# Substitutions in a minibinder against a bacterial DUF1667 domain-containing protein

Target sequence: MKILTCIVCPVGCKIKIDEDGNIQGARCDRGVGFVKRELLSSERILTTTVKIEGGIVRVIPVKSSRPVSKNKLRDIVKRISNISVPAPINRGDVVYEDNDVKLVATRSVPEREDV

Starting binder: NEFKKIAKKYVKKFKKVGEKEKLEDPTEKQVFNAIIINSGGFLFPKSKEDIKEVLKELKETLLNIQEILGGTPLFEKISKIAIKFISEVEKLLQ

Here is the predicted structure of the unmutated complex.
Amino acid sequence: MKILTCIVCPVGCKIKIDEDGNIQGARCDRGVGFVKRELLSSERILTTTVKIEGGIVRVIPVKSSRPVSKNKLRDIVKRISNISVPAPINRGDVVYEDNDVKLVATRSVPEREDV
Amino acid sequence: NEFKKIAKKYVKKFKKVGEKEKLEDPTEKQVFNAIIINSGGFLFPKSKEDIKEVLKELKETLLNIQEILGGTPLFEKISKIAIKFISEVEKLLQ
Repeated sequence: MKILTCIVCPVGCKIKIDEDGNIQGARCDRGVGFVKRELLSSERILTTTVKIEGGIVRVIPVKSSRPVSKNKLRDIVKRISNISVPAPINRGDVVYEDNDVKLVATRSVPEREDV
Repeated sequence: NEFKKIAKKYVKKFKKVGEKEKLEDPTEKQVFNAIIINSGGFLFPKSKEDIKEVLKELKETLLNIQEILGGTPLFEKISKIAIKFISEVEKLLQ
């Protein structure tokens, strides 16, 4: 038994999937399609943040350049939870890279001016 | 701007969850920071295209959190707030 929350459905249905793959709780066809895609996927684009120093904000949003195995997501997030990079960072810059992941900035973060 | 008002409301709700849960696990802190920043409140999108991209990134972030923390009380609290936020942003874009 697996339970997923549908994010494409405005109601936010809790969709249950039994051992035979039967889907219950979806109120629309888009919710059923969402769950099927999530169940078949072994990889996912990692979307997270990295600490940034000297920027107008304290963290920069990043995403992986390629899908990452779902079973590696937790370890990657843990590895990067305490790293920090200096501002400025431009959208598209590689913020972090190791053997498992290349993280690219999804937004620009300018350097903070001294006050 | 209507997006900024909506974003500020939901960022406040997310922050209240973080205060009550007293997050100590680094992984929980990391995913919690991701949902706050991808709610768009501090980078201020200026166009409908920017808001659509924020919405896409928010949905992707929520799916990441589901993979990492799915089935936990923290995820249940975050998902309820995030889904409502997504719904309000989608109405704004119509």

Nothing was measured in a lab: the structures and the effect of each change are computed predictions.

## Design 1: V54L + N64H

In binder helix 3, Val54 had no stable contact, while Asn64 lay against target Arg44, Leu46 and Thr47 and hydrogen-bonded to the backbone of Ile45 and Thr47. Predicted affinity stayed level with the starting binder, which remained the baseline.

His64 kept the bond to target Thr47 and touched Leu46 and Leu73, while Leu54 grazed Arg107. New contacts elsewhere may have offset the lost Ile45 bond.

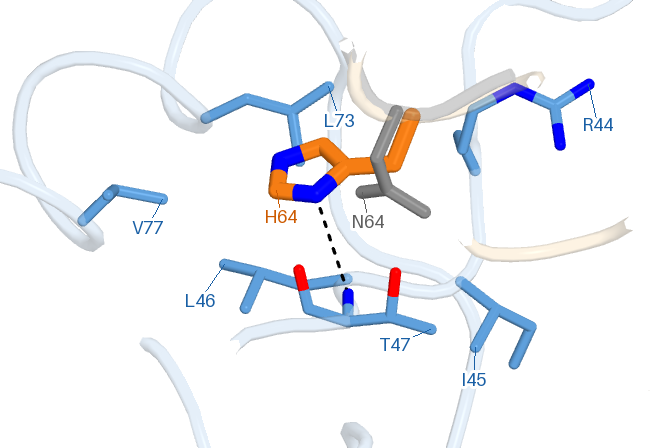
N64H, with the old side chain in gray, the new one in orange, and target residues including Ile45, Leu46, Thr47 and Leu73 in blue. These views use one predicted model apiece and draw its polar contacts as dashes; the discussion ignores those that don't recur across predictions.

## Design 2: E60D + L69K

Glu60 and Leu69, also in helix 3, only brushed target Thr47 and Arg74, respectively. The design ranked about the same and was set aside.

Asp60 stayed on the fringe of target Ile45 and Thr47, and Lys69 found no lasting partner, so probably little was given up or gained.

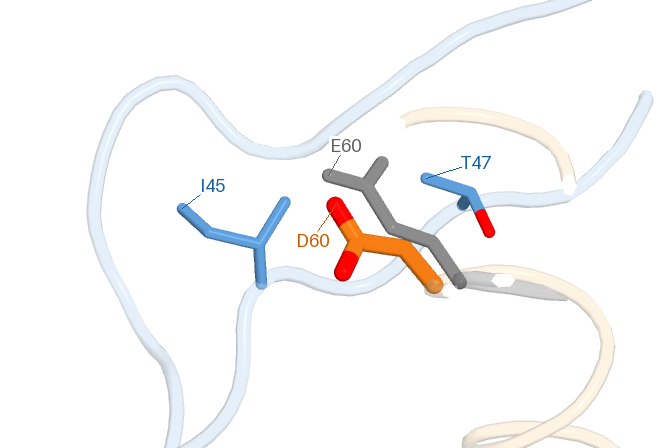
E60D beside target Ile45 and Thr47.

## Design 3: Q66E + S79N

Gln66 in helix 3 rested on target Leu4 and hydrogen-bonded to the Thr5 backbone; Ser79 in helix 4 skimmed Thr5 and Lys14. Computed binding went down, and the baseline stood.

Neither new residue held a contact. Glutamate lacks glutamine's side-chain hydrogen-bond donor, a plausible cause, although S79N may have contributed.

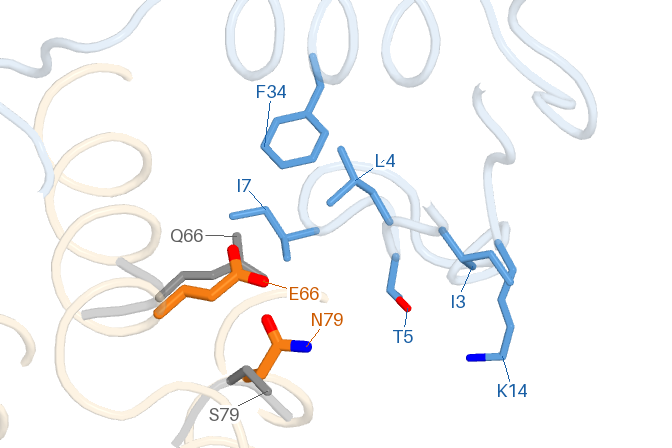
Q66E and S79N near target Leu4, Thr5 and Lys14.

## Design 4: F42K + L43I

In helix 2, Phe42 leaned on target Val57 and Leu43 just reached Arg107. There was no clear predicted gain or loss, and neither substitution was kept.

Both new residues touched target Val57, and the Ile43 backbone bonded to Arg107. Lysine's hydrocarbon stem apparently could stand in for the ring.

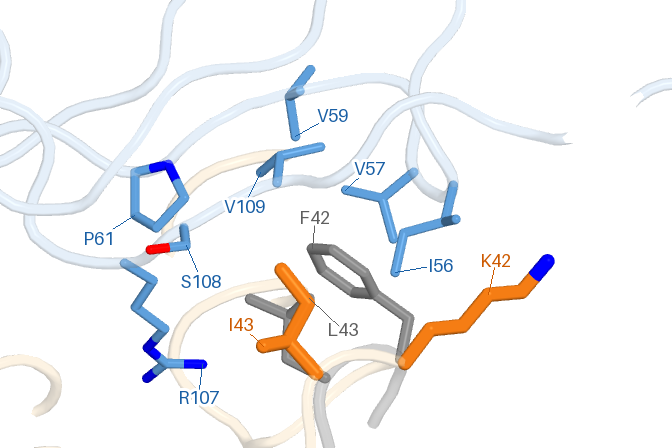
F42K and L43I near target Val57 and Arg107.

## Design 5: T27F + L62F

Thr27 in helix 2 lightly touched target Arg74, Val77 and Lys78, while Leu62 in helix 3 sat against Ile7. Computed binding hardly moved, leaving the baseline in place.

Phe27 settled onto those three target residues, and Phe62 covered Thr5 as well as Ile7. The contacts do not explain why this extra packing brought no benefit.

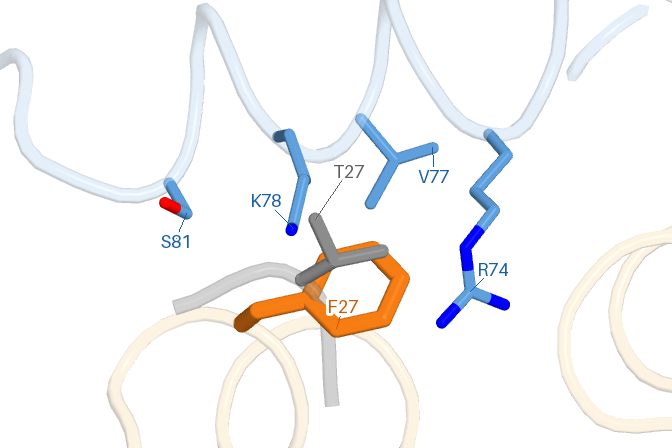
T27F facing target Arg74, Val77 and Lys78.

## Design 6: Q30N + N38Y

In helix 2, Gln30 hydrogen-bonded to target Thr48 and the Thr49 backbone and touched Val77 and Ser81. Asn38 scarcely reached target Thr47, Pro61 and Arg107. Predicted affinity rose sharply, and this design became the baseline.

Asn30 kept both bonds with a shorter side chain. Tyr38 lay across target Thr47, Thr48 and Pro61 and bonded to the Val62 backbone. The backbones of binder Pro26 and Thr61 also gained bonds to target Ser81 and Thr47, respectively. The ring probably filled unused space, and asparagine may have let the helix sit closer, but their contributions could not be separated.

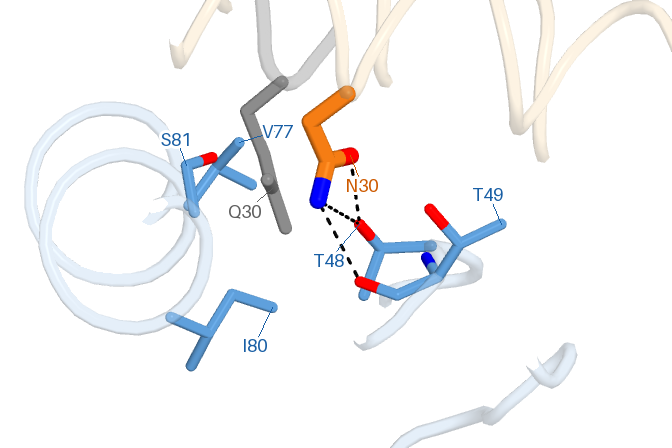
Q30N among target Thr48, Thr49, Val77 and Ser81.

## Design 7: T27V + E60N

Binder Thr27 now grazed target Val77, Lys78 and Ser81, and Glu60 rested on Ile45. The pair was expected to enhance affinity and was carried into the baseline.

Val27 pressed against target Lys78. Asn60 touched target Arg44 and hydrogen-bonded to Thr47 and the Ile45 backbone. Valine may suit the nonpolar stem of lysine better than threonine does; whether the new bonds added anything was unclear.

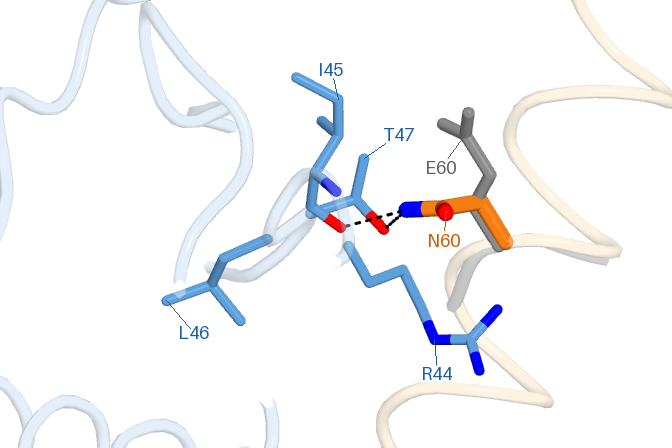
E60N alongside target Arg44, Ile45 and Thr47.

## Design 8: V31L + I83L

Val31 in helix 2 had no regular target partner, whereas Ile83 in helix 4 contacted target Ile7 and Pro10. The ranking was essentially unchanged, as was the baseline.

Leu31 reached target Val77, and Leu83 retained both partners, suggesting that this hydrophobic patch accepts more than one shape.

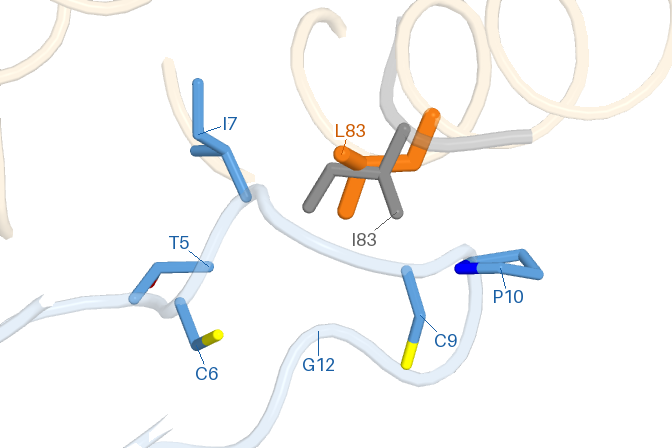
I83L by target Ile7 and Pro10.

## Design 9: Q66A + E76D

Binder Gln66 lay on target Leu4 and Thr5 and bonded to the latter's backbone. Glu76 in helix 4 formed a salt bridge with target Lys14. The result was a predicted loss, and both substitutions were dropped.

Asp76 preserved the bridge, but Ala66 lost touch with the target, making removal of the glutamine the likelier cause.

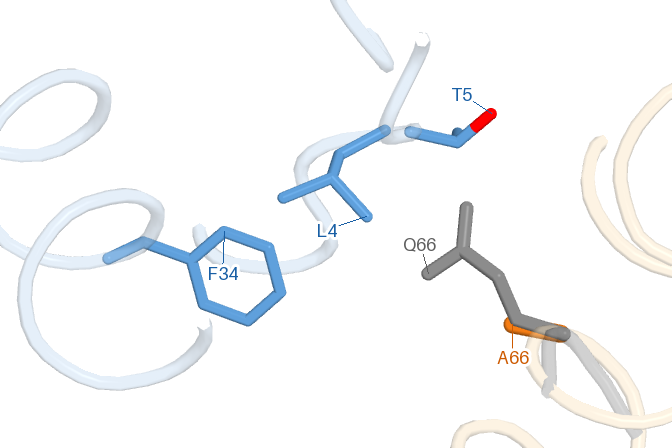
Q66A opposite target Leu4, Thr5 and Phe34.

## Design 10: F75L + E76G

In helix 4, Phe75 covered target Thr5, and Glu76 paired with Lys14. This design ranked worse and was not kept.

Both positions lost their contacts. Glycine removes the charge pairing and tends to destabilize helices, either of which could account for the decline, though the ring disappeared at the same time.

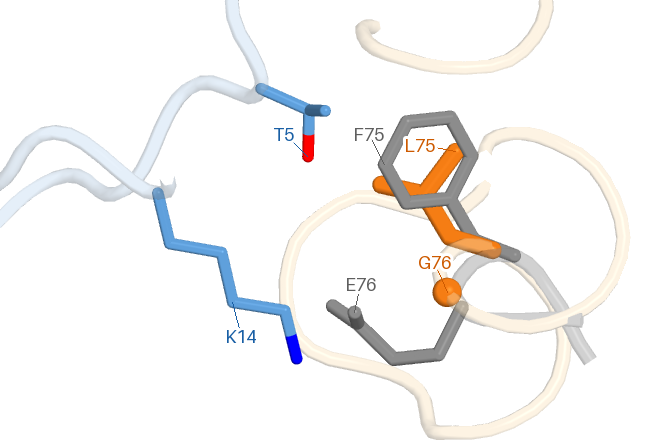
F75L and E76G near target Thr5 and Lys14.

## Design 11: V27N + T61Y

Binder Val27 touched target Lys78, while Thr61 in helix 3 hydrogen-bonded to target Thr47 through both backbone and side chain. Predicted affinity fell steeply, so the baseline held.

Asn27 made only glancing contacts, and Tyr61 lay against target Thr47 without either bond. Binder Pro26 and Asn30 lost their hydrogen bonds too. A bulky tyrosine may have pushed the surfaces apart, with the polar Asn27 possibly adding to the damage.

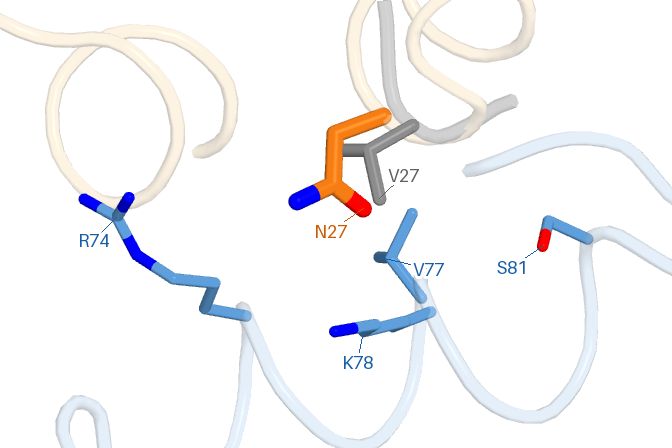
V27N facing target Arg74, Val77 and Lys78.

## Design 12: N60S + Q66N

Binder Asn60 touched target Arg44 and bonded to Ile45 and Thr47; Gln66 engaged target Leu4 and Thr5. The substitutions were expected to reduce affinity and were left behind.

Both new residues kept the hydrogen bonds, but Ser60 no longer rested on target Arg44, nor Asn66 on Thr5. Shorter side chains may have cost useful packing.

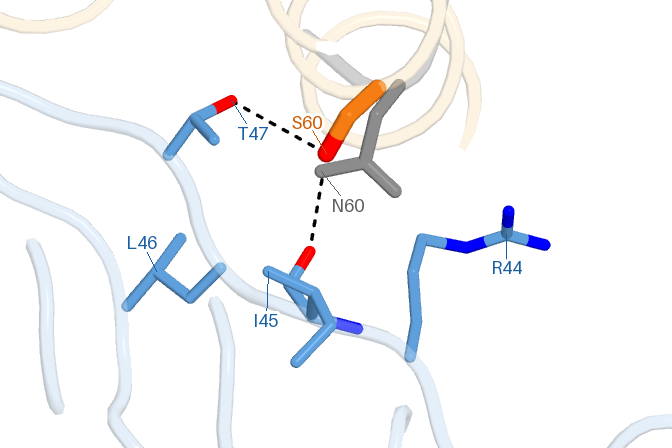
N60S alongside target Arg44, Ile45 and Thr47.

## Design 13: Q66N + I83V

In the baseline, Gln66 lay against target Leu4 and Thr5, and Ile83 against Ile7 and Pro10. Computed binding went down, and the pair was discarded.

Val83 kept its partners and added target Gly12. Asn66 again bonded to target Thr5 without packing against it, pointing toward Q66N as the shared liability.

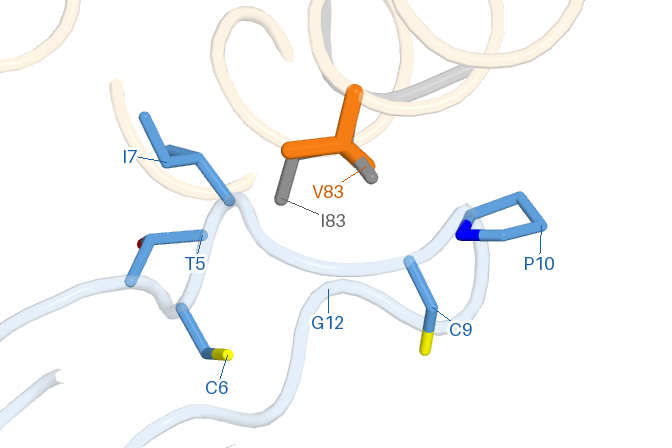
I83V by target Ile7, Pro10 and Gly12.

## Design 14: G40W + F75N

Gly40 in helix 2 brushed target Arg107, and binder Phe75 rested on target Thr5. Predicted affinity held roughly steady, and the baseline was retained.

Neither Trp40 nor Asn75 made a persistent contact. The Phe75 ring therefore looked dispensable, which made E76G the stronger suspect in design 10.

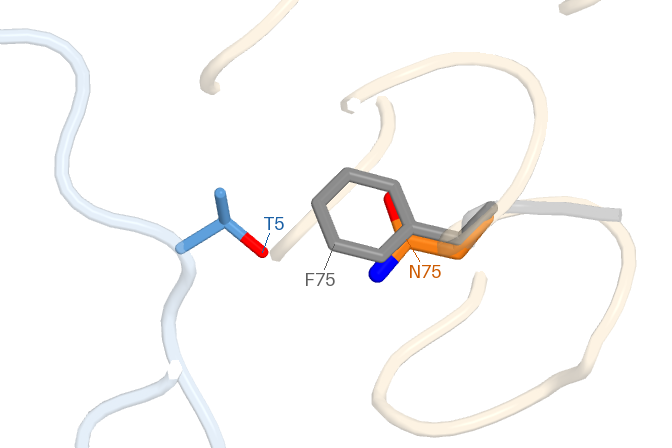
F75N near target Thr5.

## Design 15: Q66N + L69I

Binder Gln66 contacted target Leu4 and Thr5, while Leu69 only skimmed Arg74. The design ranked worse and went no further.

Ile69 remained peripheral. Asn66 kept its bond to the target backbone but lost its packing. Every design containing Q66N had declined, suggesting that glutamine's length mattered as well as its amide.

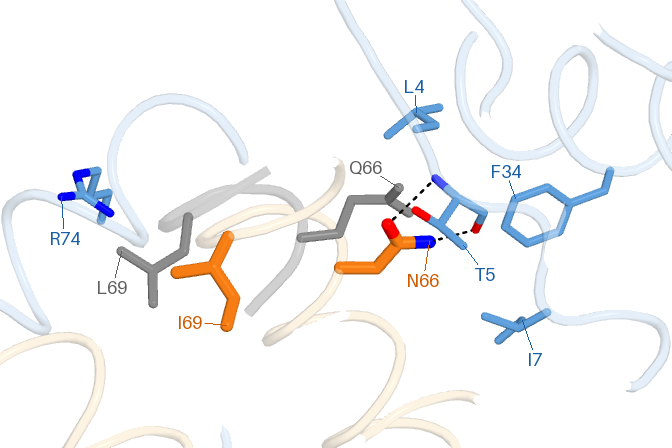
Q66N and L69I with target Leu4, Thr5 and Arg74.

## Design 16: N33S + Y38F

In helix 2, Asn33 grazed target Thr49 and Val59. Binder Tyr38 covered target Thr47, Thr48 and Pro61 and bonded to the backbone of Thr48 and Val62. Computed binding was little changed, so the baseline stayed.

Ser33 remained marginal, and Phe38 kept the packing without the bonds. The ring thus seemed more important than the hydroxyl.

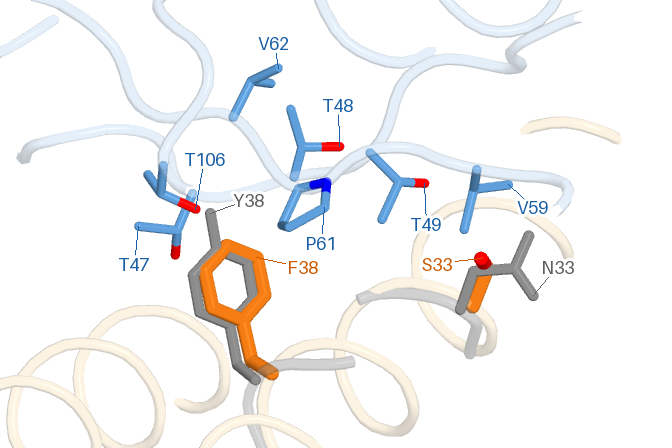
N33S and Y38F near target Thr47, Thr48, Val59 and Pro61.

## Design 17: N60D + I83V

Binder Asn60 touched target Arg44 and bonded to Ile45 and Thr47, while Ile83 sat on target Ile7 and Pro10. The design ranked about level with the baseline and did not replace it.

Val83 kept both contacts, but Asp60 lost the hydrogen bonds. Those bonds may have been worth little, or a new salt bridge between binder Glu53 and target Lys63 may have compensated.

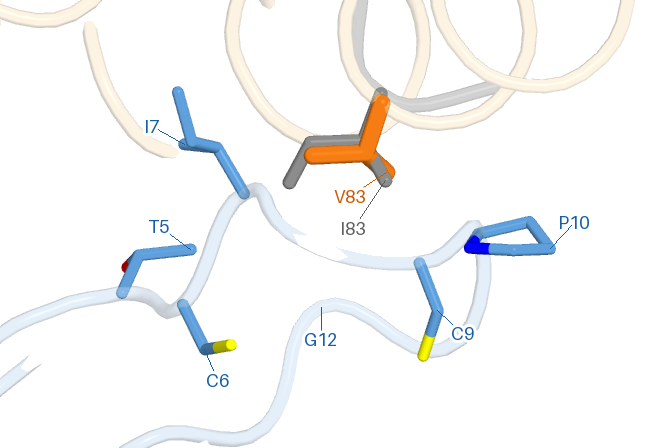
I83V next to target Ile7, Cys9 and Pro10.

## The best design: T27V + Q30N + N38Y + E60N

Design 7 was the best overall. It ranked far better than the start, and its interface was predicted with confidence.

Final binder: NEFKKIAKKYVKKFKKVGEKEKLEDPVEKNVFNAIIIYSGGFLFPKSKEDIKEVLKELKNTLLNIQEILGGTPLFEKISKIAIKFISEVEKLLQ

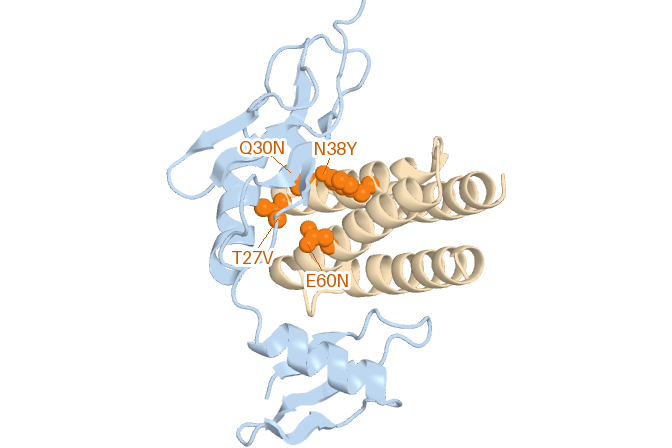
The final complex, with the target in pale blue, the binder in pale orange and the substituted side chains as orange spheres.

## What the predictions favor

The modelled interface centered on the target strand containing Thr47, Thr48 and Thr49. There, the predictions favored a short amide at binder position 30 together with an aromatic ring at 38, either tyrosine or phenylalanine. Binder Thr61 and Asn64 supplied further hydrogen bonds, although histidine was tolerated at 64. Val27 and Asn60 gave a joint predicted gain, but aspartate also appeared acceptable at 60.

Farther out, the predictions favored glutamine at binder position 66 against target Leu4 and Thr5, and probably an acidic residue at 76 facing target Lys14. Position 83 accommodated isoleucine, leucine or valine. Binder Ile37, Leu63 and Ile68 provided hydrophobic packing but were never varied.

The changes to avoid were shortening or charging Gln66, placing glycine at 76, and especially combining a polar residue at 27 with a bulky one at 61. Because substitutions always came in pairs, these single-position preferences remain inferences.